Antibody substitutions against an inorganic diphosphatase

The starting design is an antibody Fv that sits across loops, strands and helices of an inorganic diphosphatase from Deinococci. All structures and outcomes here are computed predictions, plausible but unconfirmed by measurement.

Target: MKPEVVVEWSKGRRERWEWRDGAFTYRREGVAAPVNYGFLPDVLNPADGEEVDAVVLGPPLPPKSRTRAPLVGLLWLADGDHKLVLAPGGGPYLEDEAALLAWFEPERRARLECESAAREWLEKLGYQS

Starting design: VH: EVQLVQSGAEVKKPGASVKVSCKASGYRFTYYYMHWVRQAPGQGLEWIGYIMTFDGVATYRRKFQGRVTMTADTSTSTVYMELSSLRSEDTAVYYCARSKTNKDHRPMKYWGQGTLVTVSS VL: DVQVTQSPSSLSASVGDRVTITCRSSQSIDEISDDEVFSWYLHKPGKAPQLLIYEVSITASGVPDRFSGSGSGTDFTLTISSLQPEDFATYYCQQKYDDTWTFGQGTKVEIK

The predicted pose of the binder on its target:
């Protein structure tokens, strides 16, 4: 499974772009992103109509770019707002994974789960993989 | 549309407890934190604490630790705040407000209508 | 606990005036991180607080562009470029640091 991701925040960059109403708006600067961060335009959460968030491990990708990569896992968060994990070539990217886990507040208890957990979660959202 | 609807006004005596509810609709309840904020007459806004509705873990401001308990019922999309050992200075309007932080930052844009709690002898 | 000191505690102004409200935090934000945020609210009696500014400088949806926020480190500012009749209210800053949120004590803006 190779979903398409729209990149908002590029690995190693501080710019925080936000996709709203069909356009990118500059939000602010943050810490350098440890991985590429964005969303799946074709996967909507039926409860609020917002796109599902995703990270793309590996080399930096340009902001606002679109890319496809294998779905390899789920970033599980204790607040239920999980993120999909994609990796070019299927991974692994162990340093990126460690940096990703450290990026979230400790109370969110971030952990990485496998591709089957990601597919199961997408099915719970009503999305057929 | 996002809505937060709170329970009605309460009158309590000192030493009693009060439990205020906040029913959420229009969004996925477990994806957001729920805060409680109060305003006593003539005073500013005071943050009490928040609850992560997904797993029910709450964090309270130190001032309220030991007197406040927050719970969430995901089956009814409702958060409760219970404040015990009430004193006259607990007379305030109590608000719930929704947020999320860090990479998914959702500020406290949506608030309940407020619940007046009056503590009088 | 983080302490946030808001100044002034009250002010009187006329319609059309430029108004500036400041907050100083006991905890520095060296850079605006993904975890550490600063917001501004408007509050009128009998109504819920209204978000004006989040992440220091981002205007919330539906908020007029006469409202702007700025700051870094420990010092943050809300500016109203031209005060309107509907802007008479109490204004609060708010800092999130670690896993707690702290409001400033408020600034009451009254008509002169």
């Amino acid at each position: 499974m190779k979903p398409e991701v729209v990149v908002e925040w590029s690995k190693g960059r501080r710019e925080r772009w936000e996709w709203r109403d069909g356009a990118f708006t500059y939000r602010r600067e943050g810490v350098a992103a440890p991985v590429n961060y964005g969303f799946l335009p074709d996967v909507l959460n039926p409860a609020d109509g917002e796109e599902v968030d995703a990270v793309v491990l590996g080399p930096p990708l340009p902001p606002k770019s679109r890319t496809r990569a294998p779905l390899v896992g789920l970033l599980w968060l204790a607040d239920g707002d999980h993120k999909l994990v994609l990796a070019p070539g299927g991974g692994p990217y162990l340093e990126d994974e460690a940096a990703l886990l450290a990026w979230f507040e400790p109370e969110r208890r971030a952990r990485l789960e496998c591709e089957s957990a990601a597919r199961e979660w997408l099915e719970k959202l009503g999305y057929q993989s | 549309e996002v809505q937060l609807v709170q329970s009605g006004a309460e009158v309590k005596k000192p030493g009693a407890s009060v439990k205020v509810s906040c029913k959420a609709s229009g969004y996925r309840f477990t994806y957001y934190y729920m805060h409680w904020v109060r305003q006593a007459p003539g005073q500013g806004l005071e943050w009490i604490g928040y609850i992560m509705t997904f797993d029910g873990v709450a964090t309270y401001r130190r001032k309220f630790q030991g007197r406040v308990t927050m719970t969430a019922d995901t089956s009814t999309s409702t958060v409760y705040m219970e404040l015990s050992s009430l004193r006259s200075e607990d007379t305030a309007v109590y608000y719930c407000a929704r947020s999320k932080t860090n990479k998914d930052h959702r500020p406290m844009k949506y608030w309940g209508q407020g619940t007046l709690v009056t503590v009088s002898s | 606990d983080v302490q946030v000191t808001q100044s002034p505690s009250s002010l009187s102004a006329s319609v059309g005036d430029r108004v500036t409200i400041t907050c100083r935090s006991s905890q520095s934000i060296d850079e605006i991180s993904d975890d550490e945020v600063f917001s501004w609210y408007l509050h009128k009696p009998g109504k819920a607080p209204q978000l004006l500014i989040y992440e220091v400088s981002i205007t919330a949806s539906g908020v007029p562009d006469r409202f702007s926020g700025s700051g870094s480190g420990t010092d943050f500012t809300l500016t109203i470029s031209s005060l309107q009749p509907e802007d008479f209210a109490t204004y609060y800053c708010q800092q999130k640091y670690d896993d707690t949120w702290t409001f400033g004590q408020g600034t009451k803006v009254e008509i002169k």

Antibody residues are marked heavy or light, and numbering is sequential along each chain. Heavy Tyr31 in CDR-H1 and heavy Phe54 in CDR-H2 rest on the target loop from Ala78 to Asp81. In CDR-H3, heavy Lys103 lies against target Trp9, Trp103 and Phe104, while heavy Lys100 and Asp104 form salt bridges. Acidic light chain residues meet target Arg14, Arg16, Arg27 and Arg28. Each design below is made from, and compared with, the best so far, called the working design.

With heavy Phe54 to Leu, is predicted binding tightened or loosened? Loosened, by the look of it. The CDR-H2 ring rests on target Ala78 and Asp79, whereas the leucine design cannot be placed reliably on the target. Leucine is also hydrophobic, so the size or flat face of the ring may be what matters.

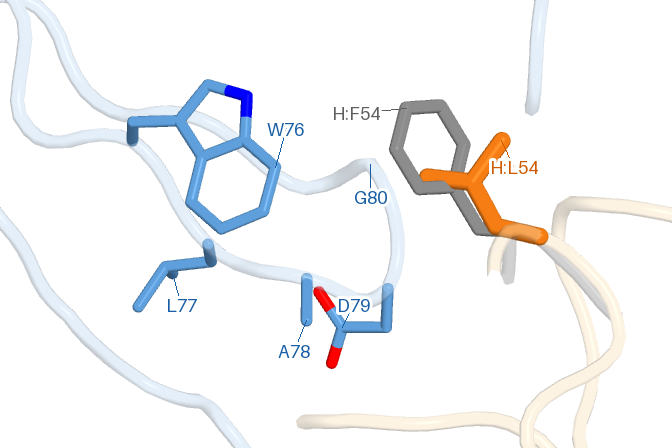
Heavy Phe54 to Leu near target Ala78 and Asp79, with the old side chain gray, the new one orange and target residues blue. Throughout, dashed lines are the polar contacts of just the one model drawn; the text counts only contacts that most of the models share.

Any predicted binding penalty from heavy Tyr50 to Asn? Yes, a penalty. This CDR-H2 tyrosine only grazes target Glu107, yet with asparagine the binding arrangement becomes uncertain. So faint a contact does not explain the loss, though the ring might support neighboring antibody loops.

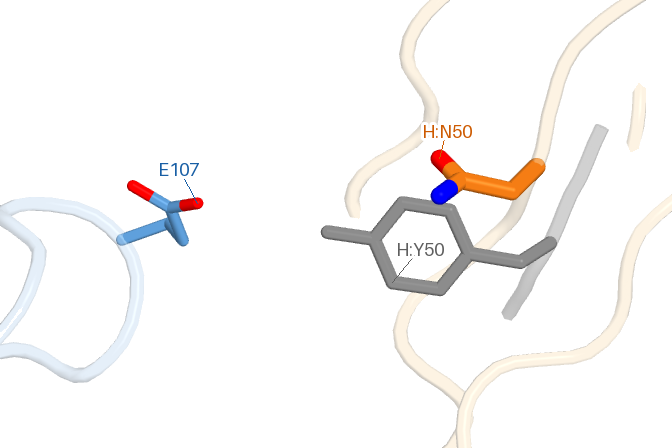
Heavy Tyr50 to Asn beside target Glu107.

Should we expect heavy Tyr31 to Glu, together with heavy Thr101 to Arg, to boost binding? No, expect a decline. The tyrosine lies against target Gly80 and Asp81, and the CDR-H3 threonine hydrogen bonds to target Glu105. No dependable complex emerges for the pair. Glutamate could be repelled by the acidic target loop, but neither substitution can be blamed alone.

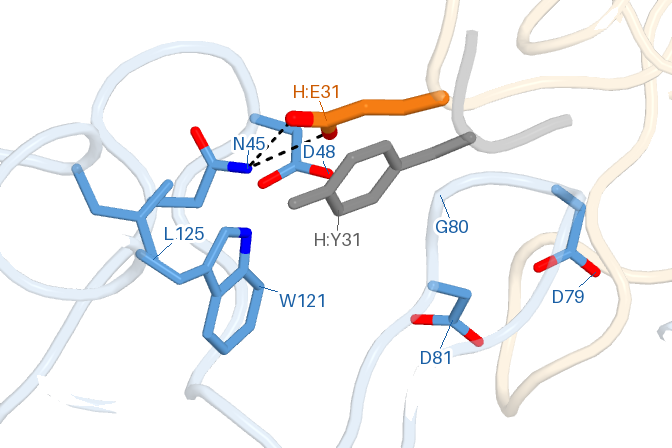
Heavy Tyr31 to Glu near target Asn45, Asp79, Gly80 and Asp81.

Is the light Asp35 to Glu design predicted to be better, worse or tied? Worse. This CDR-L1 aspartate touches target Glu105 despite their shared negative charge. A longer acid might sharpen the repulsion, although its position is too uncertain to tell. The starting design remains the working design.

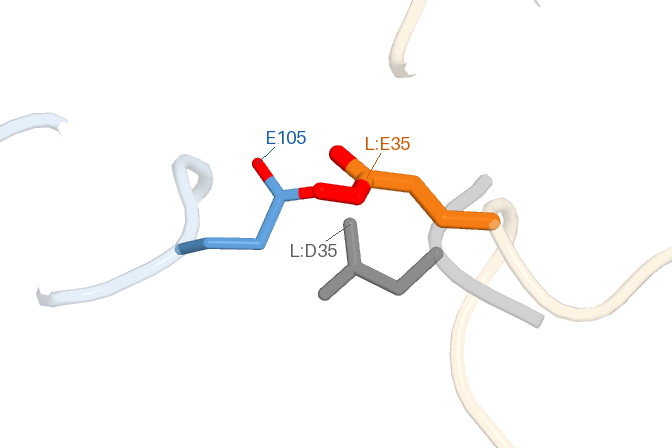
Light Asp35 to Glu beside target Glu105.

Does heavy Met52 to Arg tighten or loosen modelled binding? It appears to tighten it. Both side chains lie against target Glu107 from CDR-H2, and arginine's positive charge plausibly suits that acid, though no salt bridge is seen. Elsewhere, heavy Phe54 gains contact with target Glu107, light Tyr54 hydrogen bonds to target Glu18, and the light Thr59 backbone bonds to target Arg20. Light Asp99 no longer sits near the like charge of target Glu107. The heavy Asp55 salt bridge to target Arg109 is lost, as is the light Asp34 hydrogen bond to target Trp103. Heavy Arg52 joins the working design.

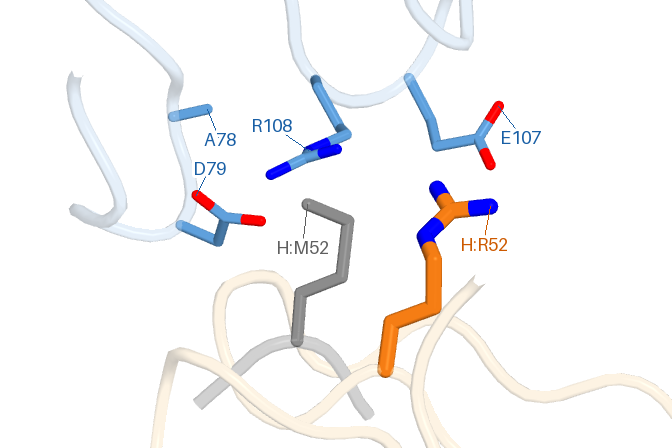
Heavy Met52 to Arg near target Asp79, Glu107 and Arg108.

Does heavy Thr101 to Val carry a predicted binding penalty? None, and no bonus either. In the working design, this threonine only brushes target Glu105 and Arg108. Valine makes no lasting contact, and light Glu55 stops leaning on target Arg27. Valine has a similar shape without the hydroxyl, so that group seems dispensable here. Threonine stays.

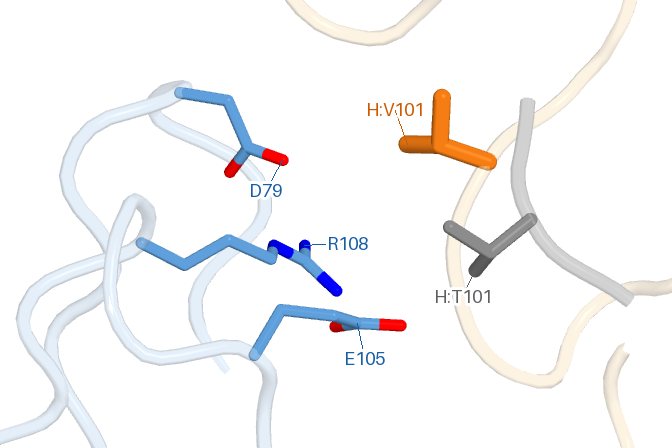
Heavy Thr101 to Val near target Asp79, Glu105 and Arg108.

Is heavy His105 to Arg expected to boost binding? No, expect no change. The CDR-H3 histidine touches and hydrogen bonds to target Arg27. Arginine instead forms salt bridges with target Glu8 and Asp53 and rests on target Glu18. The heavy Lys103 backbone gains a bond to target Tyr37, while heavy Arg106 trades target Glu50 for Asp48 and nears the like charge of target Lys83. The cost of stripping water from charged groups may cancel the gains. Histidine stays.

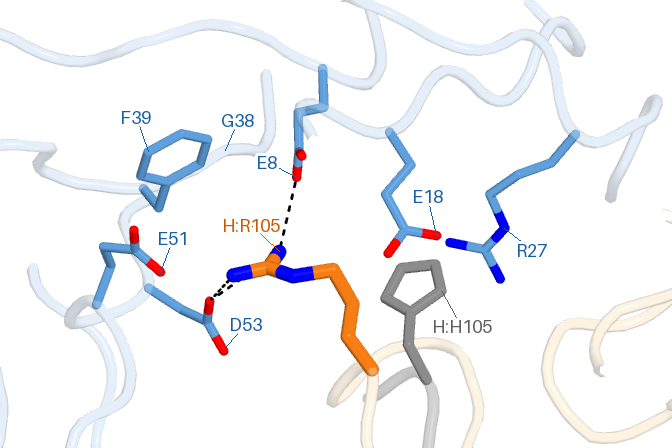
Heavy His105 to Arg among target Glu8, Glu18, Arg27 and Asp53.

Which prediction fits heavy Tyr32 to Leu: better, worse or a tie? Worse, by a wide margin. This CDR-H1 tyrosine just skims target Asp48 and Glu50, and the leucine design finds no convincing placement. Those contacts cannot account for so large a drop; the ring may help shape the antibody's own surface.

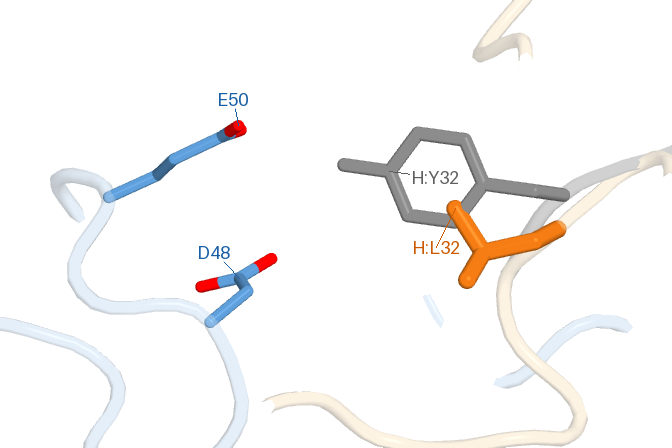
Heavy Tyr32 to Leu near target Asp48 and Glu50.

With heavy Phe54 to Asn, is computed binding tightened or loosened? Greatly loosened, it seems. The ring now spans target Ala78, Asp79 and Glu107, and with asparagine the complex is poorly defined. A small polar side chain probably cannot cover that surface, in keeping with the earlier loss for leucine.

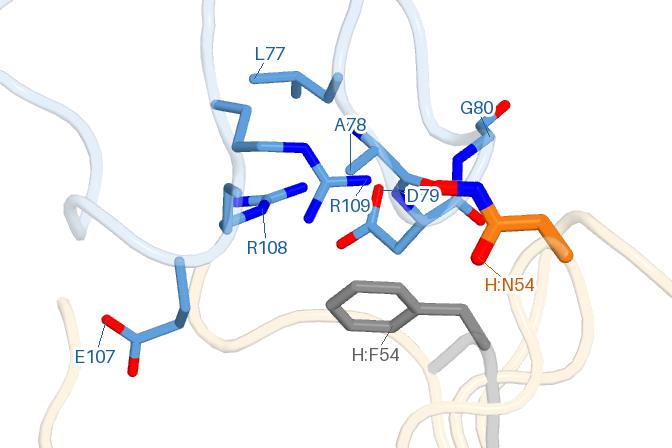
Heavy Phe54 to Asn near target Ala78, Asp79 and Glu107.

Any penalty to modelled binding from heavy Lys103 to Gly? Yes, a large one. Lysine lies along target Trp9, Trp103 and Phe104 and hydrogen bonds to the backbone of target Trp103. The glycine design has no trustworthy fit. Removing the side chain likely leaves the aromatic patch uncovered and may make CDR-H3 too flexible.

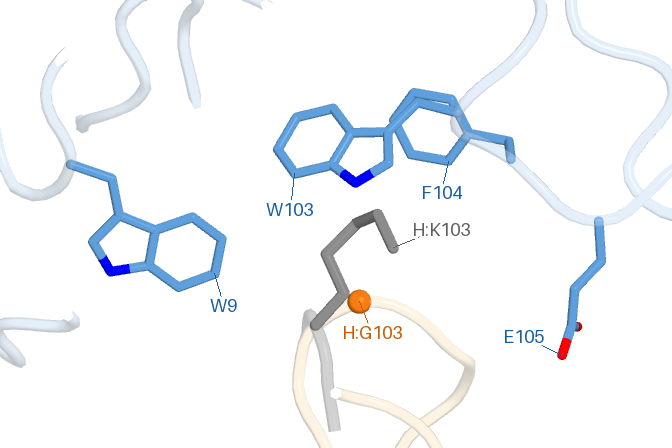
Heavy Lys103 to Gly beside target Trp9, Trp103 and Phe104.

Should we expect a binding boost from heavy Phe54 to His with light Ile58 to Tyr? No, expect a steep decline. Beforehand, phenylalanine covers target Ala78, Asp79 and Glu107, and the CDR-L2 isoleucine leans on target Arg27. Afterward, the contacts cannot be read with confidence. The smaller, more polar histidine is a reasonable suspect given the other results at heavy 54, but tyrosine may contribute.

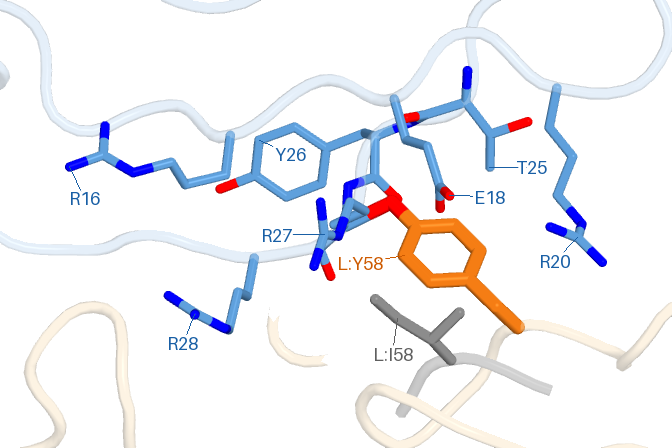
Light Ile58 to Tyr near target Arg20, Arg27 and Arg28.

Better, worse or tied: how is heavy Lys103 to Met predicted to fare? Tied. Methionine keeps the contacts with target Trp9, Trp103 and Phe104 and adds target Tyr37. The hydrogen bond to target Trp103 goes, while methionine's backbone bonds to target Arg27. Set beside glycine, this suggests that nonpolar contact matters more here than positive charge. The working design keeps lysine.

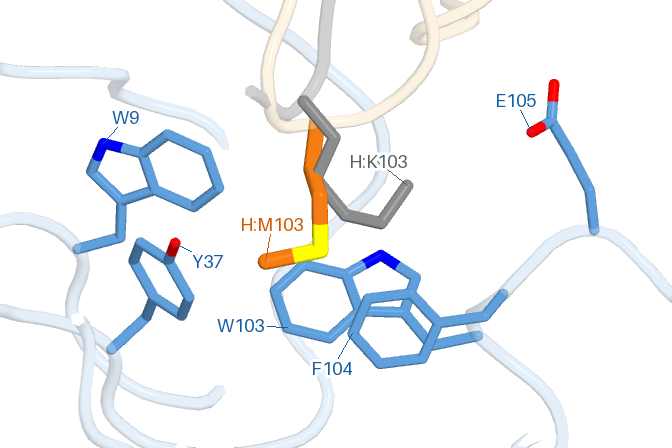
Heavy Lys103 to Met among target Trp9, Tyr37, Trp103 and Phe104.

Do light Ile58 to Glu and light Thr59 to Tyr together tighten or loosen predicted binding? They loosen it sharply, by the look of it. In the working design, isoleucine touches target Arg27 and the threonine backbone bonds to target Arg20. Glutamate might seem suited to these arginines, yet the new design settles into no clear position. The contacts do not reveal why, or which substitution is responsible.

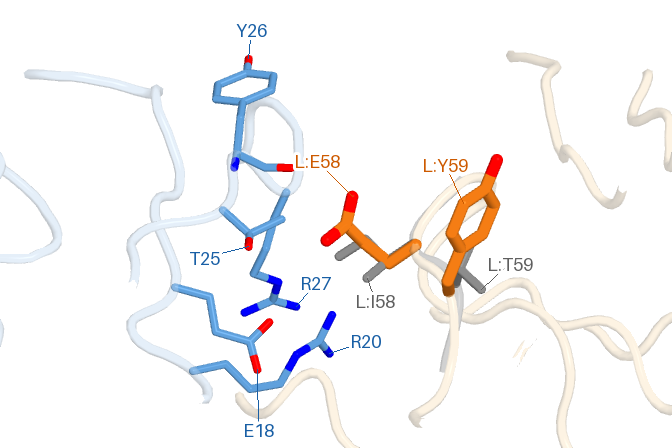
Light Ile58 to Glu and Thr59 to Tyr, laid onto the earlier design's pose near target Arg20 and Arg27.

Is there a computed binding penalty for heavy Phe54 to Lys with heavy His105 to Met? Yes, a severe one. The pair removes both the ring on target Ala78, Asp79 and Glu107 and the histidine that bonds to target Arg27, and no reliable arrangement results. Losing phenylalanine could be enough, even with acids near the new lysine, but methionine's share is unknown.

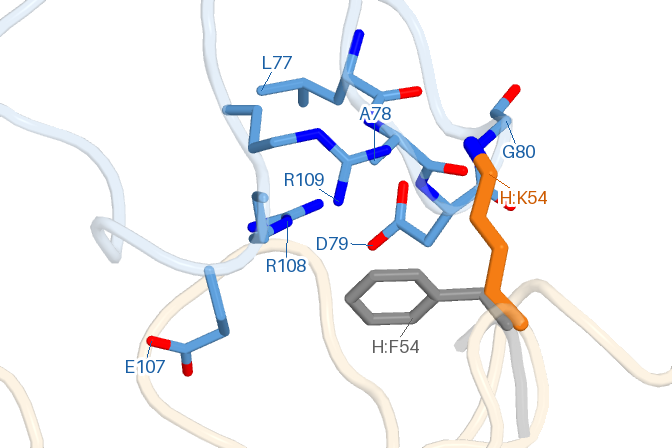
Heavy Phe54 to Lys, laid onto the earlier design's pose near target Ala78, Asp79 and Glu107.

Should heavy Lys103 to Pro with light Ile58 to Asn be expected to boost binding? Yes, a boost is predicted. Proline stays against target Trp103 and Phe104, giving up target Trp9 and lysine's hydrogen bond. Asparagine still touches target Arg27 and adds a hydrogen bond to the backbone of target Arg28. Heavy Tyr33 now bonds to target Glu107, and the heavy Asn102 backbone to target Arg108. Against that, heavy Lys100 nears the like charge of target Lys83, heavy Arg106 loses its salt bridge to target Glu50, and light Tyr54 and Thr59 lose bonds to target Arg20. Proline may stiffen CDR-H3 while asparagine secures CDR-L2, but their effects cannot be separated. Both enter the working design.

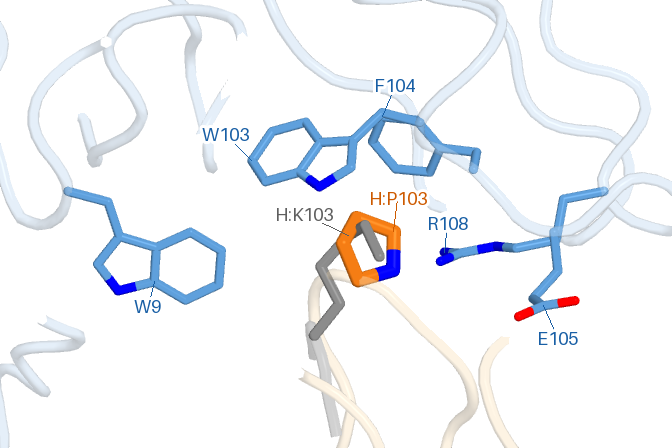
Heavy Lys103 to Pro near target Trp9, Trp103, Phe104 and Arg108.

Is the prediction for heavy His105 to Ala better, worse or a tie? Better. Histidine hydrogen bonds to target Arg27, and alanine keeps a bond to the same residue through its backbone. A small side chain may fit more easily in the loop now that it holds proline. The contacts alone do not explain the gain, and bulky arginine is tolerated in the earlier setting. Alanine is carried forward.

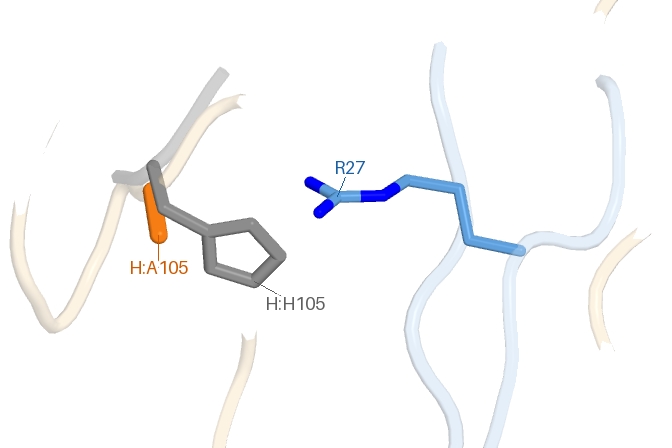
Heavy His105 to Ala beside target Arg27.

With heavy Thr30 to Asn and heavy Tyr31 to Ser, is modelled binding tightened or loosened? Seemingly neither. Threonine bonds to the backbone of target Asp79, while tyrosine covers target Asp79 through Asp81 and bonds to target Asn45 and Gly80. After the change, asparagine only grazes target Asp79 and serine takes over the bond to its backbone. Heavy Arg28 gains contact with target Asn45 and salt bridges to target Asp48 and Asp81, perhaps offsetting the lost ring. The working design is unchanged.

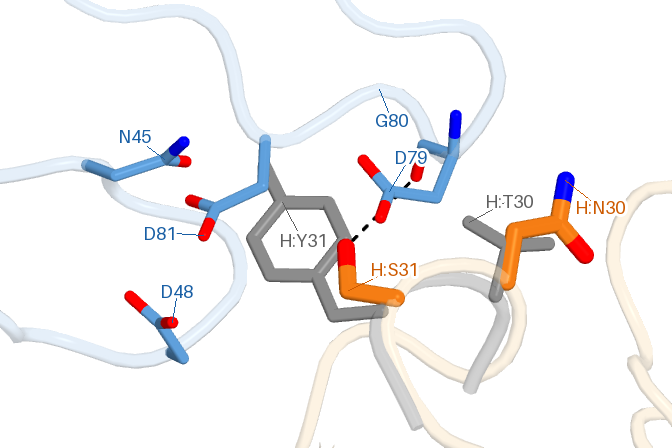
Heavy Thr30 to Asn and Tyr31 to Ser near target Asn45, Asp48, Asp79 and Asp81.

The best design overall carries heavy Met52 to Arg, heavy Lys103 to Pro, heavy His105 to Ala and light Ile58 to Asn. It is predicted to bind far better than the start, with a confidently modelled interface.

Final design: VH: EVQLVQSGAEVKKPGASVKVSCKASGYRFTYYYMHWVRQAPGQGLEWIGYIRTFDGVATYRRKFQGRVTMTADTSTSTVYMELSSLRSEDTAVYYCARSKTNPDARPMKYWGQGTLVTVSS VL: DVQVTQSPSSLSASVGDRVTITCRSSQSIDEISDDEVFSWYLHKPGKAPQLLIYEVSNTASGVPDRFSGSGSGTDFTLTISSLQPEDFATYYCQQKYDDTWTFGQGTKVEIK

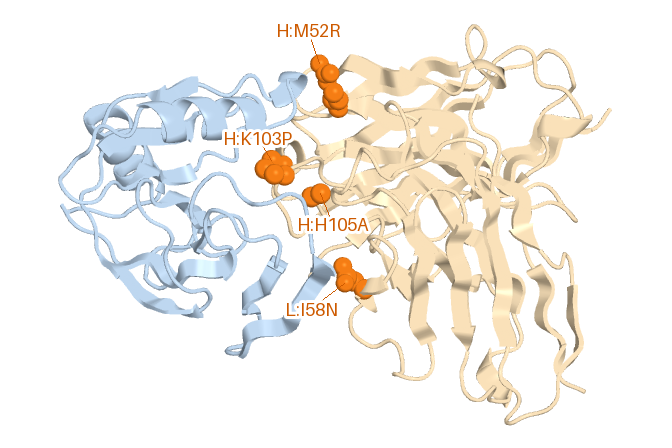
The whole final complex, with the target pale blue, the antibody pale orange and side chains that differ from the start as orange spheres.

Against this target, the predictions favor phenylalanine at heavy 54 to cover target Ala78, Asp79 and Glu107, with arginine at heavy 52 beside that glutamate. At heavy 103 they favor a side chain that lays nonpolar surface on target Trp103 and Phe104, as lysine, methionine and proline all do. Near target Arg27 and Arg28, they favor alanine at heavy 105 and hydrogen-bonding asparagine at light 58, the latter seen only alongside heavy Pro103. Salt bridges complete the modelled interface: heavy Lys100 with target Asp81, heavy Asp104 with target Lys83 and Arg108, light Glu55 with target Arg27 and Arg28, and light Asp35 with target Arg28.

The predictions argue against replacing heavy Phe54, putting glycine at heavy 103, lengthening light Asp35, or shrinking heavy Tyr32 and Tyr50, however little those rings touch the target. Heavy 30, 31 and 101 allow some uncharged alternatives, but glutamate at heavy 31 paired with arginine at heavy 101 is disfavored, as is glutamate at light 58 paired with tyrosine at light 59. Even on this highly charged surface, adding an opposite charge does not by itself ensure better predicted binding.